Q: A glutamate on one helix of Apoptosis inhibitor 5, from Pentapetalae, offers a negative charge right beside a patch of leucines. A nanobody faces that site, and both chains are numbered sequentially as shown.

The target, possibly one domain of the protein: MAETSDDSPDVEKLYEYGERLNDAKDKFQHASDYEAILKATEEGSVKVKQLAAQLVPKFFKYFPTLSDRALNRHLELCEDDELGVRVQAIRGLPLLCKENPEHLPRIVDALGLLLLPAGETVERDAVHKALMTLLRRDIKSEFFCDG

The starting nanobody: QVQLVESGGGLVQAGDSLRLSCAASGRTLLLALIGWFRQALGKEREFVAVISASGGSTYYTDSVKGRFTISRDNAKNTVYLQMNSLKPEDTAVYYCARGNKLLSGVTTRESEYDYWGQGTQVTVSS

This is the structural model for those sequences.
């Protein structure tokens, strides 16, 4: 079994998708790259999932027609068997509701539930930091419930 | 590949109780609503009960209301279906299933569940 120190072709492809999305003037024209990133969350290696956990929330706001799938795939990464994948995914949760406040209740619920099994680990710290990010954002916007 | 495992089925007499369990390894149930469905011989699979990820919302099909109670213990990553006052009509294979939309509201629609257990037989003799 050759788990080479070389990144697999799948990891290289994800870097390419991410670079194209970074460089694109009209990111919405690259939906196929974003779809490929979402697909990688389902079947990828640990390294692929860790990278996908960064890319999904980074480009989330540009693909509203994929937002339901993207949100669900990202929540799945928050429950991955690998700690590194979970931590990376949790760190990205605040971005999923930054431009999309309709997702805030689900993101807060996710963080609350994820806190229960986290213990006193780097995972718990990531959950706390994500909650503080959302709280600080809410304070600056005055309140969640606009009358 | 099946991630959910039901247990607790068996042969009982009418009026008896059984408790079914639905368990998964790891953390796959934490953010998911979990439903119970059943399929009697020669019939289509039908909804029985559902519980939200937090445990705060439940819903039951009419024929089991007052007799069946769904609950969850997130620390044990397990969902339970307590079945009291069993009737011969409750005879079926019981399946637990995980909702495909994490942290969604409860649903009775079979198509909104993406992972299914292999089922456990419940037989109620008169």
């Amino acid at each position: 079994m050759a788990e080479t120190s070389d990144d697999s072709p799948d990891v290289e492809k994800l870097y390419e998708y991410g670079e194209r999305l970074n460089d694109a003037k009209d990111k919405f024209q690259h939906a196929s790259d974003y779809e490929a990133i979402l697909k990688a969350t389902e079947e990828g290696s640990v390294k692929v999932k860790q990278l996908a956990a960064q890319l999904v929330p980074k480009f989330f706001k540009y693909f509203p027609t994929l937002s339901d799938r993207a949100l669900n795939r990202h929540l799945e990464l928050c429950e991955d068997d690998e700690l590194g994948v979970r931590v990376q995914a949790i760190r990205g949760l605040p971005l999923l509701c930054k431009e999309n406040p309709e997702h805030l209740p689900r993101i807060v619920d996710a963080l609350g539930l994820l806190l229960l099994p986290a213990g006193e680990t780097v995972e718990r710290d990531a959950v706390h930091k994500a909650l503080m990010t959302l709280l600080r954002r809410d304070i600056k916007s005055e309140f969640f419930c606009d009358g | 590949q099946v991630q959910l495992v039901e247990s607790g089925g068996g042969l009982v007499q009418a009026g008896d109780s059984l408790r079914l369990s639905c368990a998964a390894s790891g953390r796959t149930l934490l953010l998911a609503l979990i439903g119970w469905f059943r399929q009697a011989l020669g019939k289509e699979r039908e909804f029985v009960a559902v519980i939200s990820a937090s445990g705060g919302s439940t819903y039951y099909t009419d024929s089991v209301k007052g007799r069946f109670t769904i609950s969850r213990d997130n620390a044990k990553n397990t969902v339970y279906l307590q079945m009291n006052s069993l009737k011969p009509e409750d005879t079926a294979v019981y399946y637990c299933a995980r909702g495909n939309k994490l942290l969604s509201g409860v649903t009775t629609r079979e198509s909104e569940y993406d992972y299914w257990g292999q089922g456990t037989q419940v037989t109620v003799s008169s």

How do they meet?

A: Every structure and every change in binding here is computed, not measured. The glutamate is target E79. The binder's CDR1 loop hydrogen-bonds to it and covers the neighbouring nonpolar patch, while CDR3 lies against target N72, L75, E76 and R106. This design is the first reference, and any that improves on the reference replaces it.

Q: Rate L30D/L103G: helps, hurts, or neutral?

A: It hurts badly, by prediction, leaving no reliable pose. Binder L30 rests on target L113, L114 and P117, and binder L103 on target L75, R106 and A110. Aspartate brings charge to a greasy surface and glycine removes a side chain, so either could be responsible.

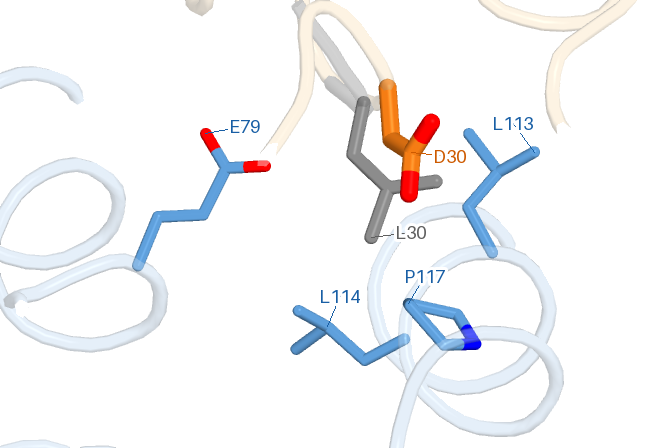
L30D beside target E79, L113, L114 and P117, with the old side chain gray, the new one orange and target residues blue. The close-ups each come from a single predicted structure, whose polar contacts are dashed; only those that persist from model to model count as bonds in the text.

Q: Is binding impaired by L29Y/L31I/R98H?

A: Yes, severely in the prediction, and no pose is trustworthy. Binder L29 only grazes the target, but L31 nestles against target L75, E79, A110 and L113, and R98 forms a salt bridge with target E76. Isoleucine's branching may fit poorly, and histidine is shorter than arginine and mostly uncharged.

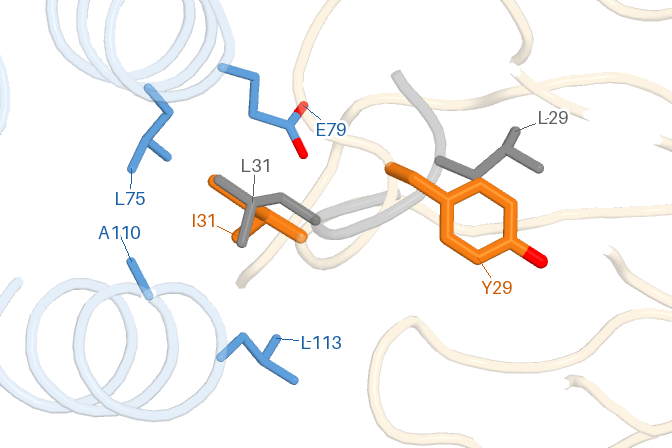
L31I and L29Y on the earlier pose, near target L75, E79, A110 and L113.

Q: Will R27K/L30K/N100Y let the binder engage the target more strongly?

A: No, far less strongly, as modelled, with no dependable placement. Binder R27 merely brushes target E79, and N100 bonds to target N72 through a backbone hydrogen bond. Lysine at 30, charged against nonpolar residues, is a plausible culprit, though the bulky tyrosine could contribute.

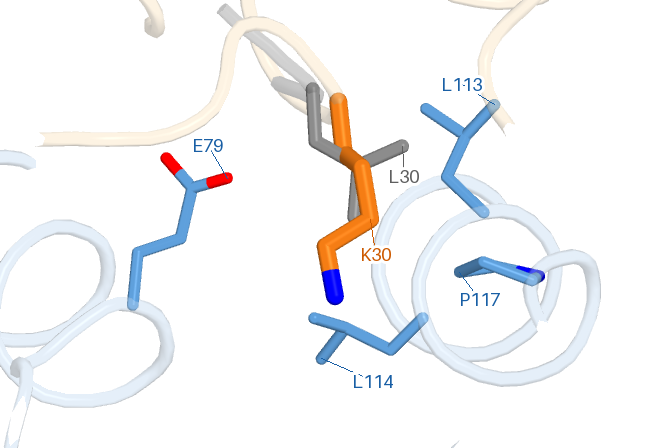
L30K beside target E79, L113, L114 and P117.

Q: Rate L29W/L30E/A53L.

A: It is predicted to hurt greatly, and the pose becomes uncertain. Binder L29 and A53 hardly reach the target, and both grow larger. Glutamate at 30 would put an acid on the leucine patch near target E79, which seems unfavorable.

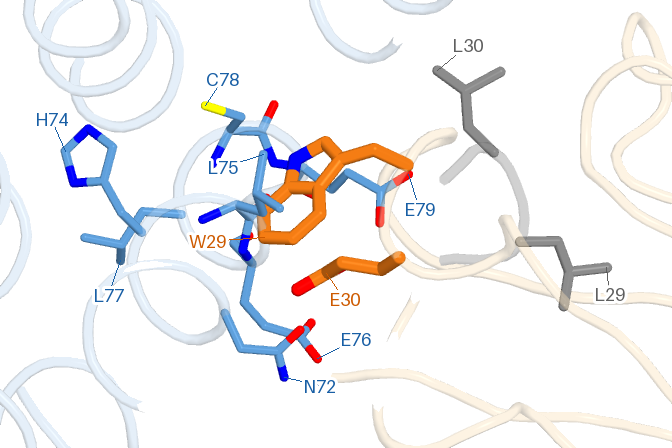
L29W and L30E on the earlier pose, near target L75, E76 and E79.

Q: Is binding impaired by T28L/L29Y?

A: Not at all; predicted binding is enhanced, and this becomes the reference. Binder T28 only skims target E79, whereas leucine lies against E76 and E79, presumably on their carbon stems. Binder R27 also settles onto E79. Y29 stays as peripheral as the leucine it replaces, so the new contacts point toward position 28 without isolating it.

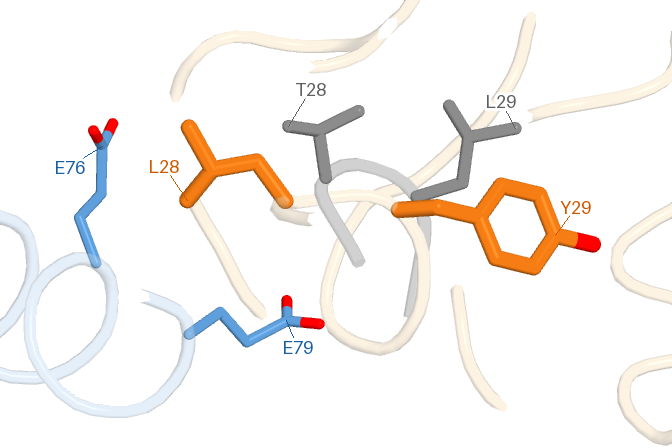
T28L and L29Y beside target E76 and E79.

Q: Will L30I/N100S/L103M make the binder engage more strongly?

A: Yes, more strongly by prediction, and all three carry forward. Binder M103 keeps leucine's contacts with target L75, R106 and A110, extends to D109 and L113, and adds a backbone hydrogen bond with R106. Its long, flexible chain may suit that surface. Binder I30 keeps its bond to target E79 and contact with P117 but leaves L113 and L114, while S100 preserves the bond to N72. Binder L31 reaches target L114 and R27 reaches D81, although L28 loses its packing.

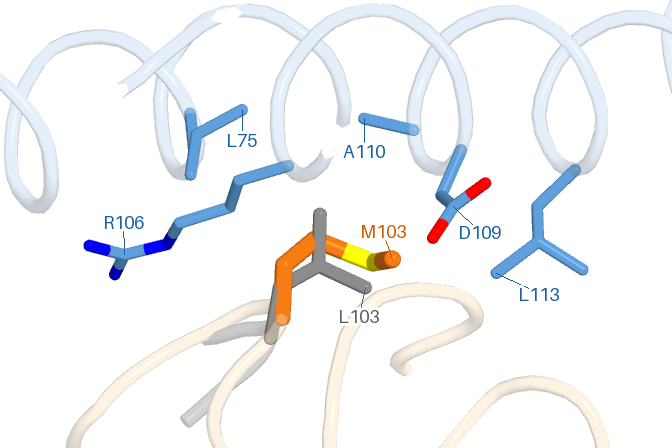
L103M among target L75, R106, D109, A110 and L113.

Q: Does Y29G/K101G help, hurt, or leave things neutral?

A: It hurts heavily in the model, which finds no convincing pose. Binder Y29 is marginal, and K101 lies against target R106, positive beside positive. Removing that repulsion ought to help, so the contacts don't explain this. Glycines may leave the loops too flexible.

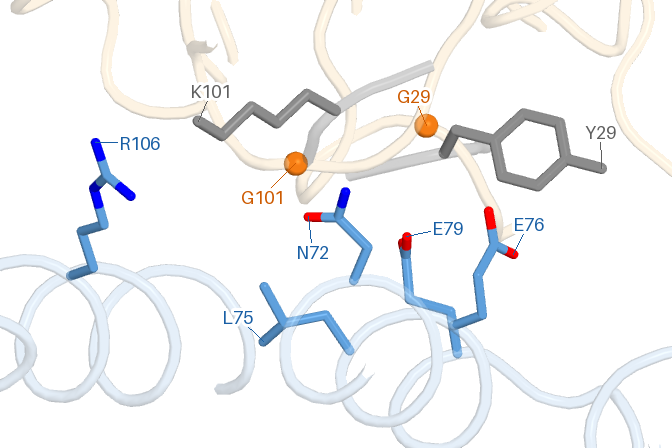
K101G and Y29G near target N72, E76, E79 and R106.

Q: Is binding impaired by Y29G/L33P/K101G?

A: No, it is predicted to improve, giving a new reference. Binder G29 makes a backbone hydrogen bond to target E79, and G101 just grazes N72, with the repulsion from R106 gone. Binder R27 leaves target D81 to binder V2 and hydrogen-bonds to the backbone of target L114 and A118. Only L33P separates this design from the previous one, yet neither leucine nor proline there keeps steady contact with the target. Proline probably stiffens CDR1 in a useful shape.

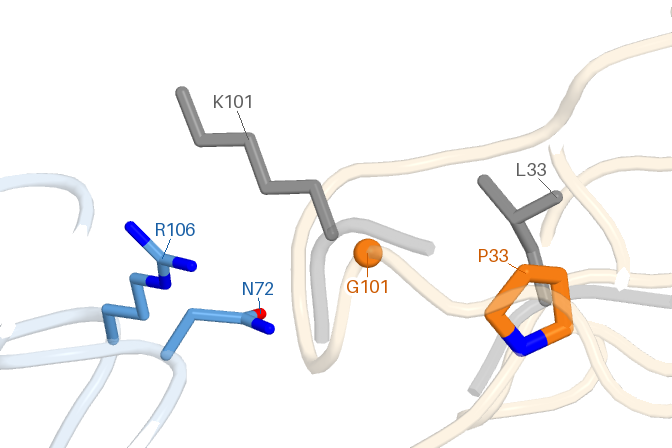
K101G and L33P, with target N72 and R106.

Q: Will I30F/R98Y/L102I strengthen engagement?

A: No, the prediction is much weaker binding and no settled pose. Binder I30, now back on target L113 and L114, gains a rigid ring. Tyrosine cannot replace binder R98's salt bridges to target E76 and E79. Isoleucine may also disturb binder L102's fit on target L75 and E76.

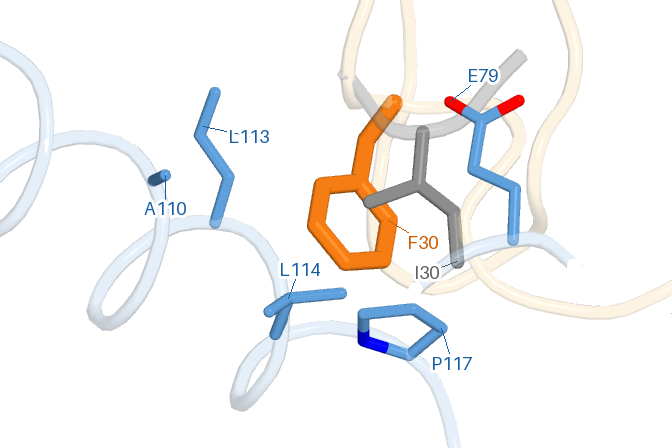
I30F on the earlier pose, beside target E79, L113, L114 and P117.

Q: How does A32E/R98E/M103Y rate?

A: It is expected to hurt sharply, with no credible pose. Binder A32 sits at the edge of target E79, and R98 pairs with E76 and E79, so both glutamates would face like charges. Tyrosine may also be too rigid for binder M103's place.

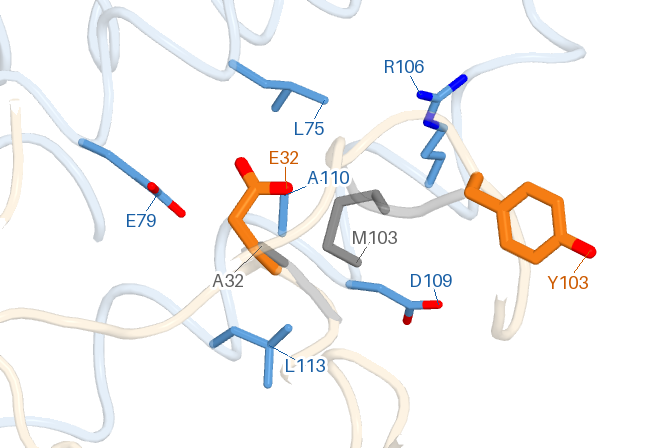
M103Y and A32E on the earlier pose, near target L75, E79, R106 and L113.

Q: Does L28Y/A53G/G101D impair binding?

A: Yes, greatly, by prediction, even though binder D101 gains a salt bridge with target R106. Binder Y28 only skims the target's acids, and G53, like alanine, hardly meets L113. Binder R27 gains target P117 but loses E79 and its bond to L114, and V2 leaves D81. Those losses may outweigh the new charge pair.

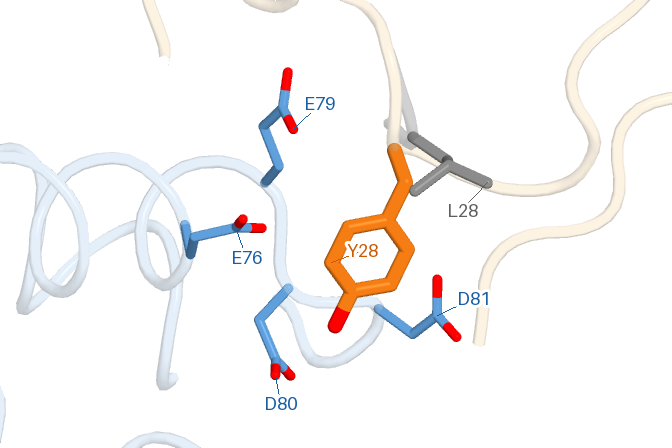
L28Y near target E76, E79, D80 and D81.

Q: Will S100T/L102D/S104P give a tighter grip?

A: No, a far looser one in the model, and the pose shifts. Binder T100 keeps the bond to target N72. Binder D102 pairs with target R106 but gives up leucine's packing on L75 and E76 and its backbone bonds to N72 and R106. Proline lacks binder S104's hydrogen bond to R106, and binder R27 loses its bonds to L114 and A118. Again a salt bridge appears not to repay the losses.

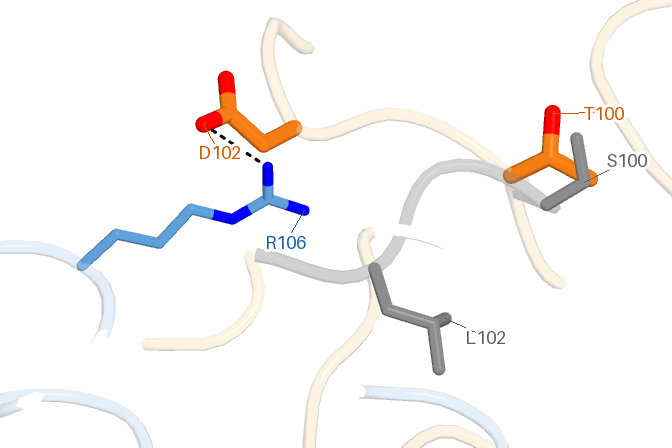
L102D and S100T with target R106, the old binder laid onto the new pose.

Q: Rate A53L/L102K/S104Y.

A: It hurts substantially, as computed, and no pose holds up. Lysine at binder 102 trades leucine's nonpolar fit for a positive charge near target R106. Tyrosine may disrupt binder S104's bond to that arginine, while position 53 starts with little contact to lose.

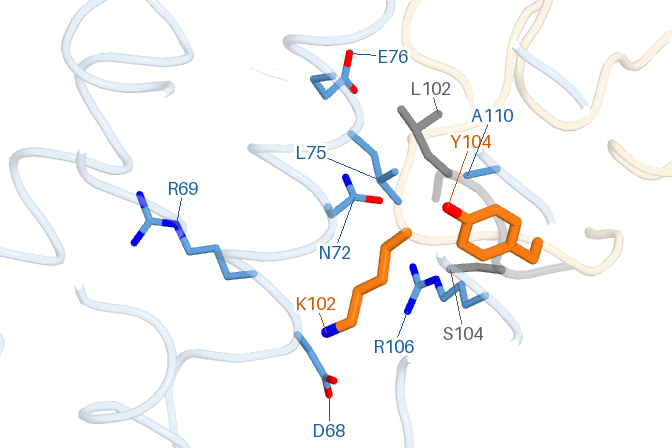
L102K and S104Y on the earlier pose, near target N72, L75, E76 and R106.

Q: Is binding impaired by R27E/I30N/L31R?

A: Yes, predicted binding falls steeply, with no reliable pose. In the reference, binder R27 lies along target E79 and R86, bonds to the backbone of L114 and A118, and pairs with E123, which glutamate would repel. Binder I30 and L31 also turn polar, probably spoiling their fit on the target's leucines.

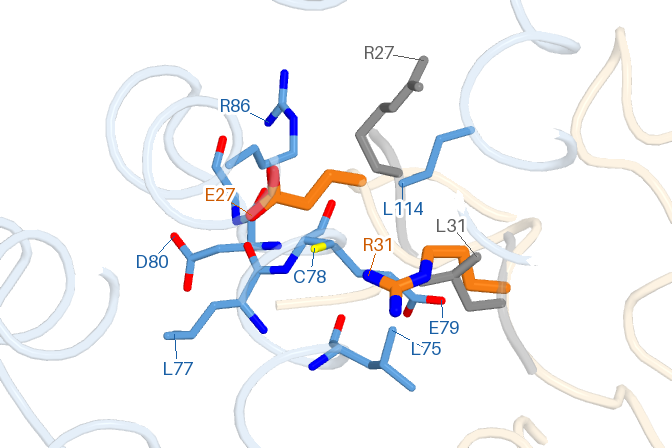
L31R and R27E on the earlier pose, near target L75, E79, R86 and L114.

Q: Will G29N/I30L/S104A let it engage more strongly?

A: No, much less strongly, the model suggests. Binder N29 loses glycine's backbone bond to target E79, perhaps because it adopts that loop shape less easily. Binder L30 keeps E79, L113 and P117 but not L114, and A104 has no hydroxyl for target R106. Binder R27's bonds to L114 and A118 disappear too, as does V2's contact with D81.

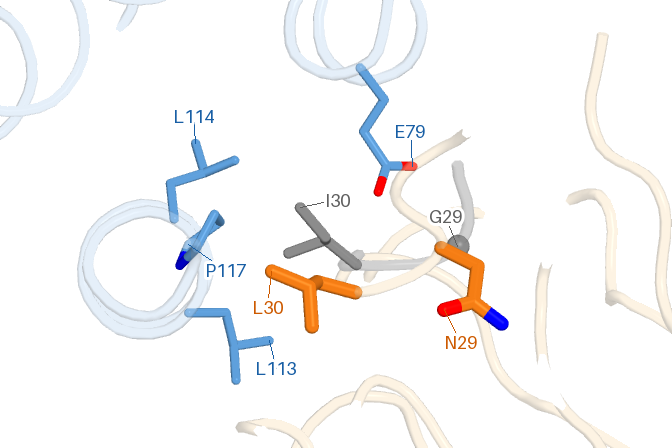
I30L and G29N beside target E79, L113, L114 and P117.

Q: Rate R27K/L28Y/L102K.

A: It hurts considerably, by prediction, and the placement is unreliable. Lysine keeps binder R27's charge but lacks the broad guanidinium group that can donate hydrogen bonds in several directions. Binder L28 is peripheral, while lysine at 102 again brings a like charge toward target R106.

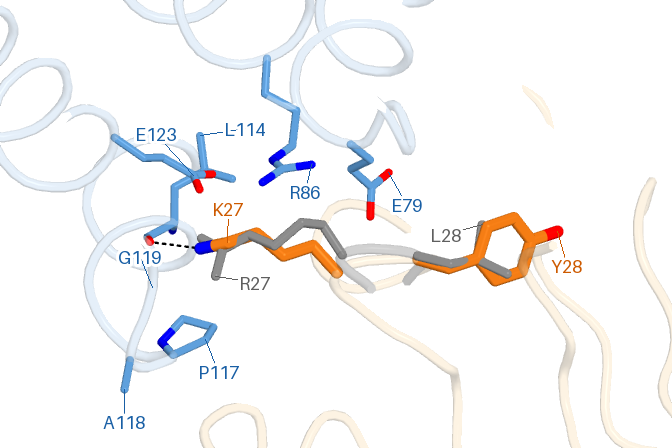
R27K and L28Y on the earlier pose, near target E79, L114, A118 and E123.

Q: Is binding impaired by L31Y/S100H?

A: Yes, the computed loss is large, and no pose is convincing. Binder L31 is surrounded by target L75, E79, A110, L113 and L114, likely leaving little room for tyrosine. Histidine could also crowd binder S100's bond to target N72.

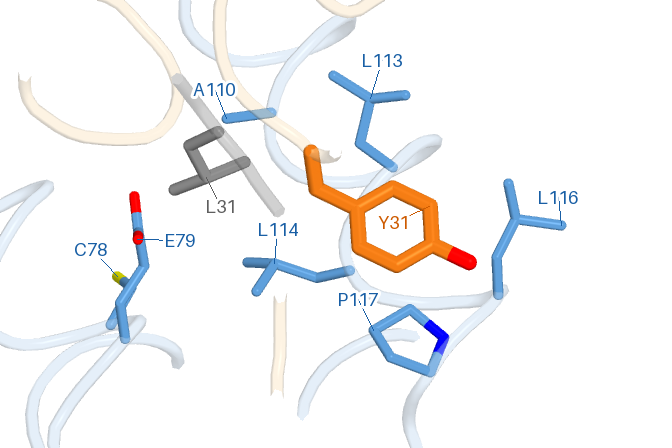
L31Y on the earlier pose, among target E79, A110, L113 and L114.

Q: Will L28I/S54G/L102A make engagement stronger?

A: No, it is predicted to be far weaker. Binder positions 28 and 54 remain marginal. Binder A102 still meets target L75 and E76 and bonds to R106, but its other backbone bond moves from N72 to E76. Binder S100 also loses N72, and framework residues V2 and N74 leave target D81 and L116. Leucine's bulk may be what seats CDR3.

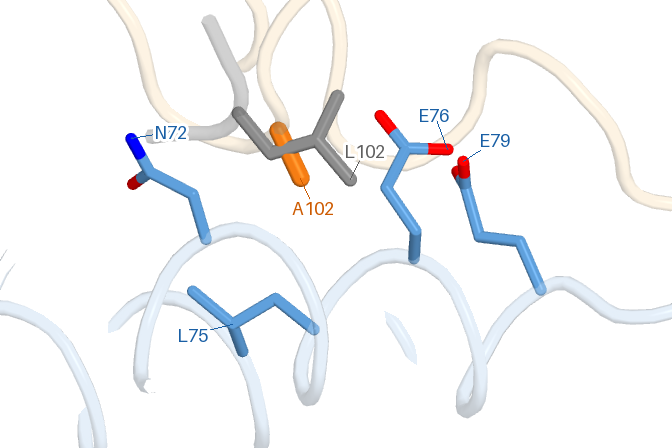
L102A beside target N72, L75, E76 and E79.

Q: Which design comes out best overall?

A: The one carrying T28L/L29G/L30I/L33P/N100S/K101G/L103M, predicted to bind far better than the start, with a confidently modelled interface.

Its sequence: QVQLVESGGGLVQAGDSLRLSCAASGRLGILAPIGWFRQALGKEREFVAVISASGGSTYYTDSVKGRFTISRDNAKNTVYLQMNSLKPEDTAVYYCARGSGLMSGVTTRESEYDYWGQGTQVTVSS

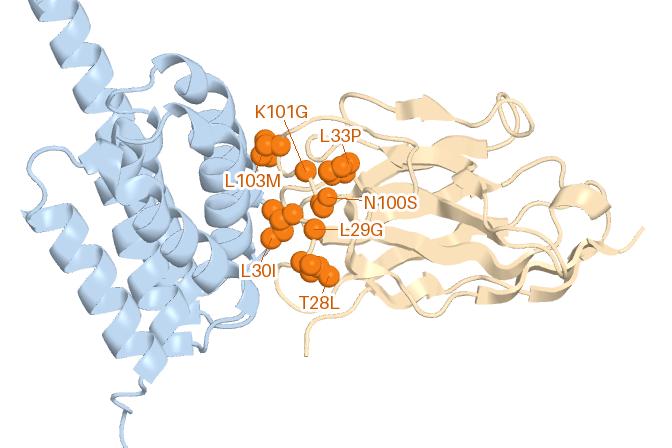
The final complex, target pale blue and binder pale orange, with side chains that differ from the start as orange spheres.

Q: What does this target want from a binder?

A: The predictions favor aliphatic side chains on its nonpolar patch: binder I30 and L31 over target L113 and L114, with L102 and M103 around L75. They favor arginine at binder 98 for target E76 and E79, and at 27 for E123 and the nearby backbone. Binder 29 to 31 supply backbone hydrogen bonds to E79, with glycine at 29 favored only when proline is present at 33. Small residues suit binder 100, 101 and 104, near target N72 and R106.

Most substitutions come in groups, so individual blame is uncertain. Still, the predictions argue against charges or aromatic rings at binder 30 and 31, against replacing either arginine or L102, and against gaining a salt bridge to target R106 at the cost of existing packing and hydrogen bonds.